# Side-chain changes in a nanobody against prophage ps1 protein 07

The target was prophage ps1 protein 07, possibly represented here by a single domain. Its binding site combined helical surfaces bearing hydrophobic side chains with neighboring loops rich in polar and charged groups.

Target sequence: MKLSELQTIDQNIIKFLAEHRGIDRAVKGKILAQALDIDFRTLQSRIEYLHKQGCAIGSIDNGYFIPTNEDERRAGIIKKQRTGIAINNAVNGYTLAELDWIDQLFKED

Starting nanobody sequence: QLQLVESGGGLVQAGGSMRLSCAASRNIIDYLMGWHRQAPGKQRELVAKIAGEFAFYADSVKGRFTISRDNTKNTVYLQMNSLKVEDTAVYYCAAINIFTPDEYWGQGTQVTVSS

Every complex described here was modelled, and every binding outcome was predicted rather than measured. Residues are numbered sequentially along each chain, not by an antibody scheme.

At the start, the binder's CDR1 formed a salt bridge from D30 to target R25 and rested L32 against target Q34 and A35. CDR2 lay across target N12, K15, F16 and Q34 through D37, while CDR3 met target H20, R25, A26 and I31.

Mutant 1. F99H replaced a CDR3 phenylalanine that lay against target H20, R25 and A26. Once this change was made, the binder was predicted to grip the target more tightly than the starting design did, and it became the current lead. H99 still touched R25 and added a hydrogen bond to the A26 backbone. Nearby, binder I96 reached target I31, and binder I98 gained contact with target F16 and a main-chain hydrogen bond with target K28. A smaller, polar ring probably suited the target loop's exposed backbone and let CDR3 settle closer.

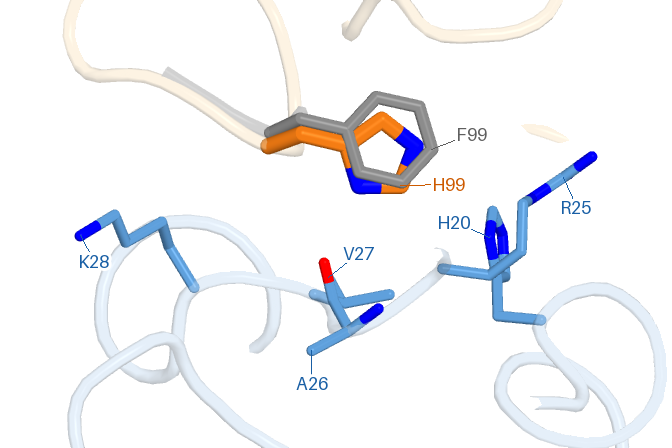
F99H beside target H20, R25 and A26, with the old side chain gray, the new one orange and target residues blue. Only one of the repeated predictions is pictured each time, with dashes for its possible hydrogen bonds; the text counts only contacts that most of the models share.

Mutant 2. A51Y put a tyrosine in CDR2, where alanine had touched target F16 and A35. Per the model, it probably lowered affinity, and it was set aside. Y51 stayed against F16 and hydrogen-bonded to target H20, but left A35, and the contacts recently gained by binder I96 and I98 disappeared. The bulky ring seemed to win its hydrogen bond at the cost of unseating CDR3.

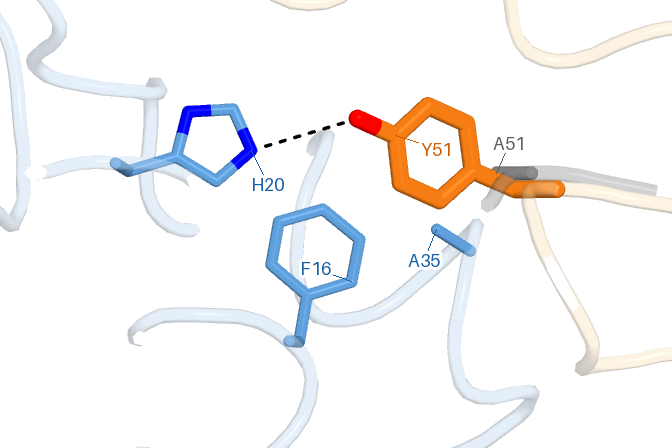
A51Y with target F16, H20 and A35.

Mutant 3. H99W enlarged the CDR3 histidine that leaned on target R25 and bonded to the A26 backbone. Carrying this change, the modelled complex appeared far less stable than that of the current lead, so histidine stayed. No reliable binding arrangement emerged, leaving no new contacts to inspect. The indole may have been too large to sit against the loop as histidine had.

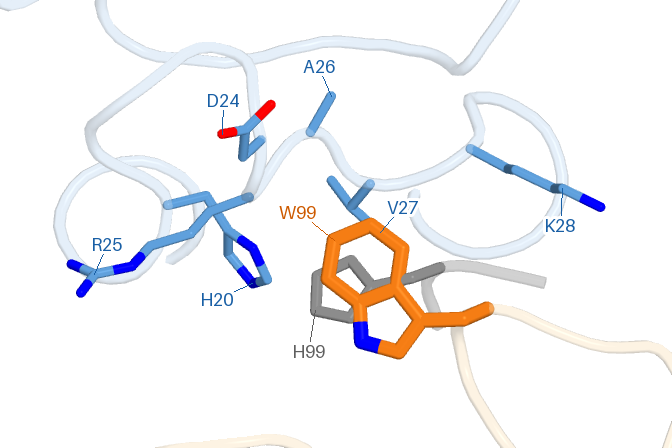
H99W near target H20 and residues D24 through K28.

Mutant 4. F54H exchanged a CDR2 phenylalanine nestled among target N12, F16 and L36. The calculations indicated that it strongly disfavored complex formation, and it was dropped. The binder could not be placed with confidence. Histidine had suited the loop facing binder position 99, but this largely hydrophobic helical patch probably needed a nonpolar ring.

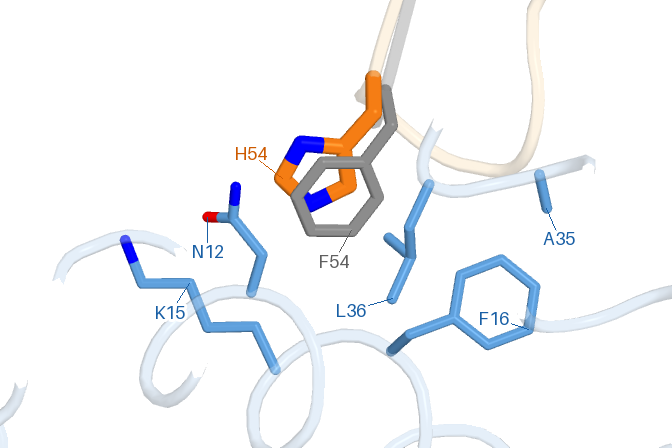
F54H, laid onto the earlier design's pose, with target N12, F16 and L36.

Mutant 5. F56H/I98L altered two loops. In CDR2, F56 had rested on target L36 and D37; in CDR3, I98 had touched target F16, H20 and I31 and paired its backbone with that of K28. Relative to the current lead, this mutant was predicted to bind better, and both changes were carried forward. H56 kept the same neighbors. L98 retained F16 and the backbone bond but traded H20 and I31 for target V27, while binder H99 added a hydrogen bond to the target's R25 backbone. Leucine's different branching may have improved the fit of CDR3, although neither change was tested alone.

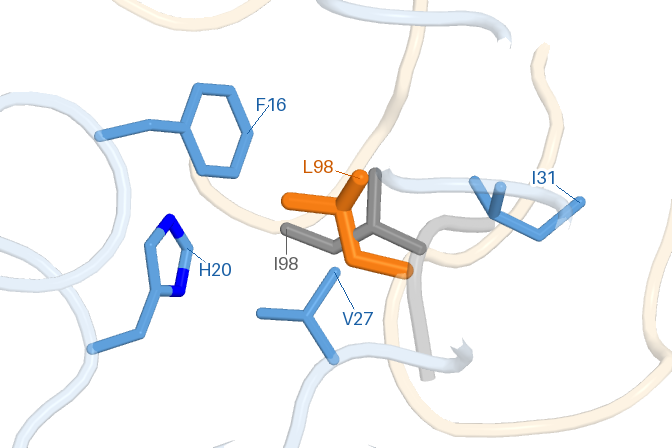
I98L among target F16, H20, V27 and I31.

Mutant 6. I96Y/H99A changed two CDR3 residues. I96 had contacted target I31, while H99 had touched target H20 and R25, hydrogen-bonded to the backbones of R25 and A26, and bonded through its own backbone to target N62. With both changes made, the binder was expected to hold the target far more loosely than the current lead did, and neither was kept. Its position on the target became uncertain. Crowding by tyrosine, removal of the histidine ring, or both could have been responsible.

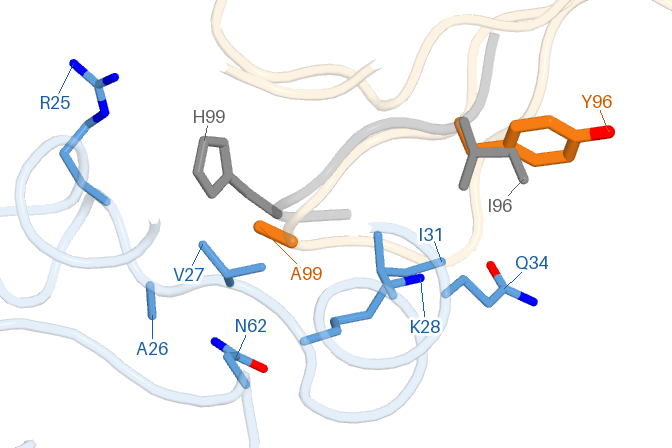
I96Y/H99A with target R25, A26, I31 and N62.

Mutant 7. F54W placed a larger ring where the CDR2 phenylalanine met target N12, F16 and L36. According to the model, this probably reduced affinity, so F54 remained. W54 kept those neighbors and reached target K15, but the binder shifted. Binder E53 gained packing and a main-chain hydrogen bond with K15, whereas binder L32 left target Q34. Binder K49 moved its hydrogen bond from the backbone of target Q34 to that of A35 and stopped packing against D37. Making room for tryptophan apparently disturbed more than the added contacts repaid.

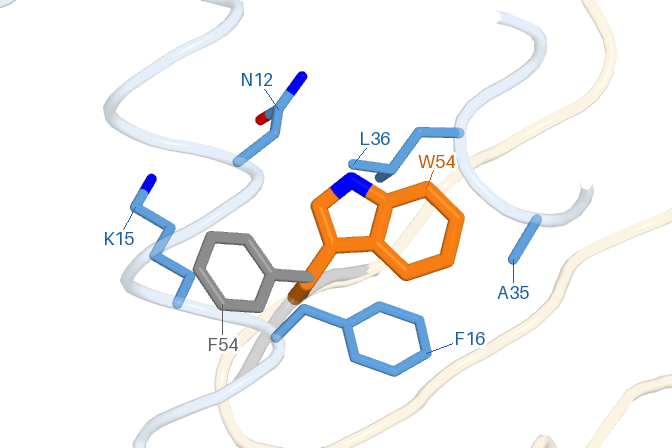
F54W, with the old binder laid onto the new pose, beside target N12, K15, F16 and L36.

Mutant 8. K49R/H99Q replaced two polar residues. K49 in CDR2 had hydrogen-bonded to the target's Q34 backbone and lain against D37 in a salt bridge; H99 in CDR3 had bonded to the backbones of target R25 and A26. With this pair, the computed complex looked much less stable than that of the current lead, and the mutant was discarded. R49 preserved the hydrogen bond and salt bridge but leaned on Q34, which binder L32 no longer touched. Q99 only grazed the target loop. Losing histidine's hydrogen bonds was a plausible cause, though arginine may have contributed.

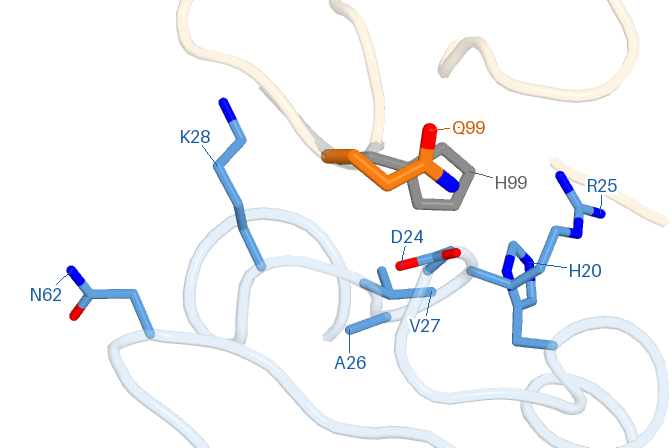
H99Q near target H20, D24, R25, A26 and K28.

Mutant 9. G52D/H56F gave a side chain to a CDR2 glycine with no lasting target contact and restored phenylalanine where H56 touched target L36 and D37. The calculations indicated that the pair favored complex formation, and it became the current lead. D52 lay against target F16 and hydrogen-bonded to target H20, while F56 kept the neighbors H56 had. The added contacts at position 52 offered a likely explanation, but the returning phenylalanine could also have helped by covering L36 with a less polar ring.

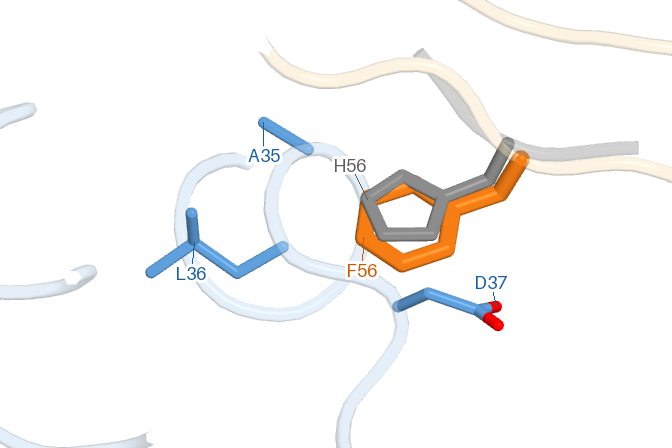
H56F with target A35, L36 and D37.

Mutant 10. K49L removed the CDR2 amine that formed a salt bridge with target D37 and a hydrogen bond with the Q34 backbone. Compared with the current lead, the mutant was predicted to bind far worse, and lysine was retained. The model found no convincing placement for the binder. Leucine could make neither polar interaction, which suggested that these helped anchor this edge of the interface.

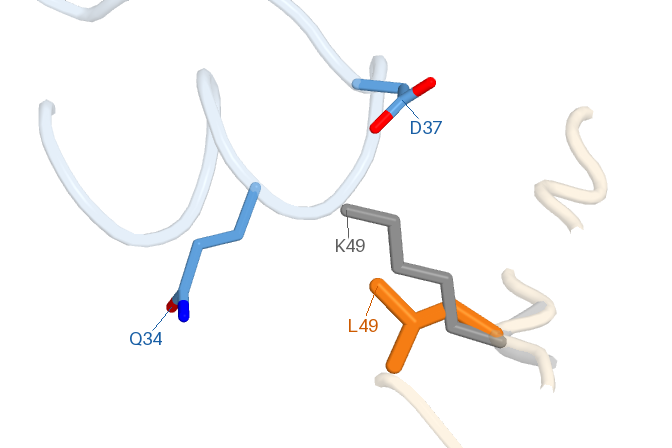
K49L, laid onto the earlier design's pose, with target Q34 and D37.

Mutant 11. D52S shortened the CDR2 aspartate that touched target F16 and bonded to H20. After this change, the binder was expected to grip about as tightly as the current lead, which stayed in place. S52 still met F16 but hydrogen-bonded to target E19 instead. Binder L32 reached target I31, the backbone of binder N97 bonded to target K28, and binder E53 came close to the likewise negative E19. One hydrogen bond seemed to substitute for another, with charge repulsion perhaps offsetting the extra contacts.

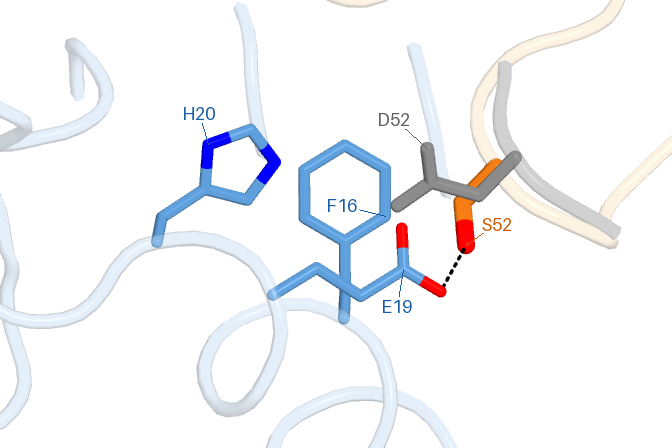
D52S beside target F16, E19 and H20.

Mutant 12. A51L/I96D enlarged the CDR2 alanine facing target F16 and put a charge at the CDR3 position touching target I31. By the model's estimate, the pair probably lowered affinity sharply, and it was not adopted. No dependable structure of the complex resulted. Leucine may have crowded F16, and aspartate would have been a poor partner for nonpolar I31, but this mutant could not separate the two effects.

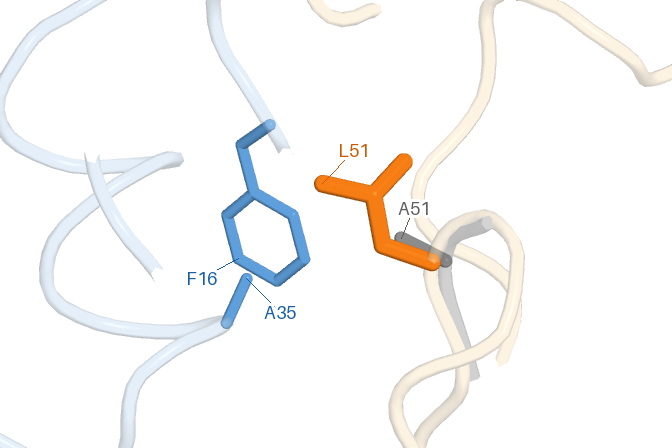
A51L from the double mutant, with target F16 and A35.

Mutant 13. A51L alone replaced the alanine against target F16, leaving binder I96 intact. The modelled complex carrying it appeared far less stable than that of the current lead, so alanine stayed. Again the binding geometry was unresolved. A51L was therefore sufficient for a large predicted loss, and the effect of I96D remained unknown. Together with A51Y, this suggested little spare room at position 51.

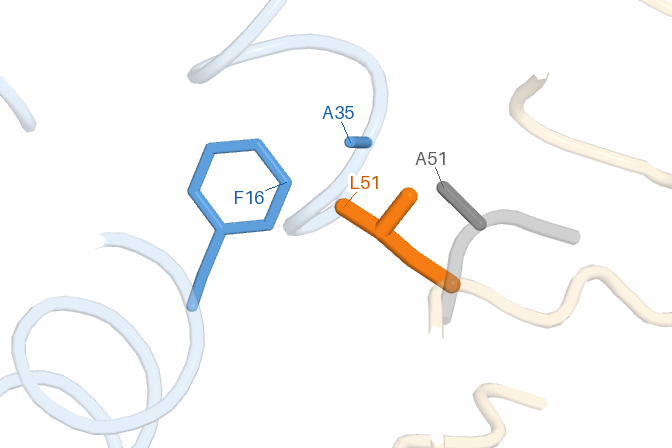
A51L as a single change, with target F16 and A35.

Mutant 14. P101E replaced a CDR3 proline that had no consistent contact with the target. In the calculations it favored complex formation, and the mutant became the current lead. E101 lay along target K28 and I31, and binder L32 also gained I31, although binder H99 lost contact with target H20. The longer side chain probably extended the packed surface. Its charge may have suited K28, and removing proline may have relaxed the loop, but no salt bridge was seen.

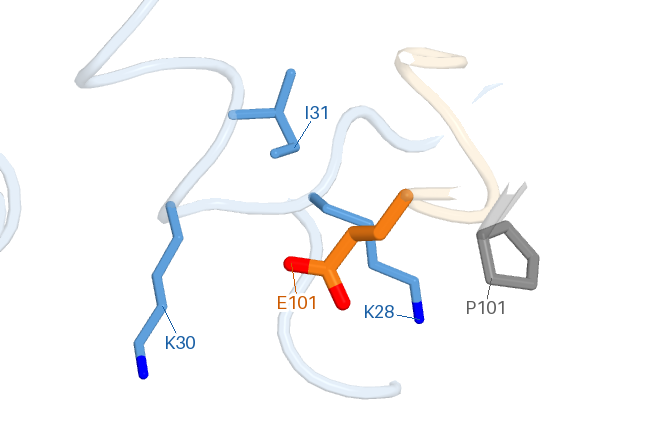
P101E with target K28, K30 and I31.

Mutant 15. D52S/L98I changed the CDR2 aspartate touching target F16 and H20, and the CDR3 leucine touching target F16 and V27. Relative to the current lead, predicted binding was about the same, and neither change was carried forward. S52 again bonded to target E19, with binder E53 near that like charge. I98 kept leucine's contacts, including the backbone bond to target K28, and added H20 and I31. Both positions seemed tolerant of these alternatives, though opposing effects could have cancelled.

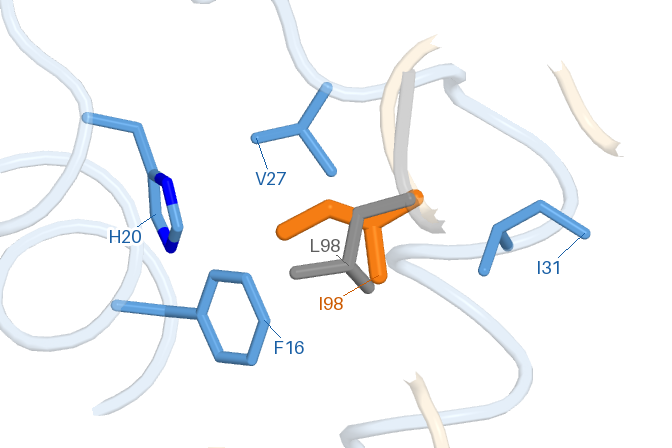
L98I among target F16, H20, V27 and I31.

Mutant 16. I96L/L98S altered CDR3 where I96 touched target I31 and L98 touched target F16 and V27. Once the pair was introduced, the binder was predicted to grip far more loosely than the current lead, which was retained. L96 still met I31. S98 touched V27 and I31 and kept the backbone bond to target K28, but no longer reached F16. Binder A51 gained target A35, while binder L32 lost I31 and binder H99 lost its bond to the target's R25 backbone. Reduced hydrophobic cover over F16 was a likely cause, although I96L could have shared responsibility.

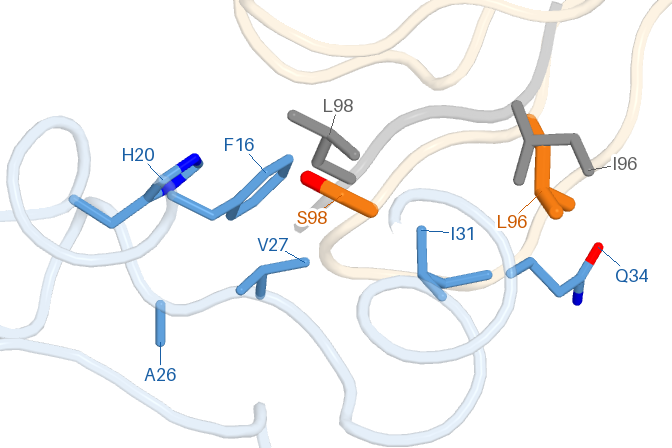
I96L/L98S with target F16, V27 and I31.

The best design overall was mutant 14, which carried G52D/I98L/F99H/P101E and was predicted to bind far better than the starting nanobody, with a confidently modelled interface.

Final sequence: QLQLVESGGGLVQAGGSMRLSCAASRNIIDYLMGWHRQAPGKQRELVAKIADEFAFYADSVKGRFTISRDNTKNTVYLQMNSLKVEDTAVYYCAAINLHTEDEYWGQGTQVTVSS

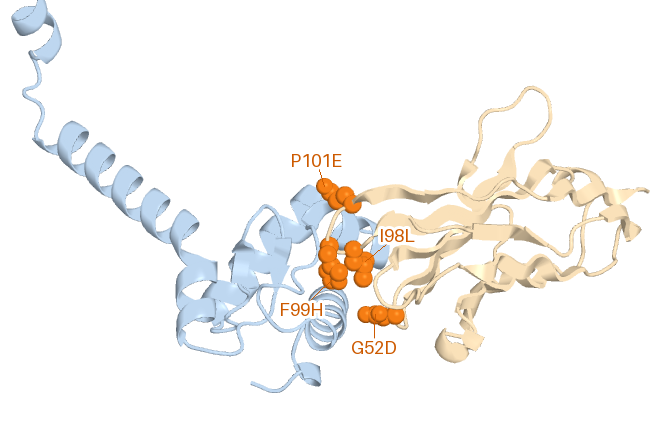
The final complex, with the target pale blue, the binder pale orange and side chains that differ from the start as orange spheres.

The predictions favored a binder that covered the target's hydrophobic patch with closely sized side chains. Around target F16, this meant a small alanine at binder position 51, phenylalanine at 54, and leucine or probably isoleucine at 98. Binder L32, I96 and E101 surrounded target I31, and binder F56 covered target L36 and D37.

At the polar edges, the predictions favored binder K49 against target D37 and the Q34 backbone, binder H99 against the backbones of target R25 and A26, and a short hydrogen-bonding residue, aspartate or serine, at binder position 52. The salt bridge from binder D30 to target R25 was also present in the final design, but its importance went untested. The changes they disfavored were added bulk at 51, a larger or more polar ring at 54, a nonpolar residue at 49 and tryptophan at 99. Alanine or glutamine at 99 and serine at 98 also looked worth avoiding, although each was tried only alongside another change.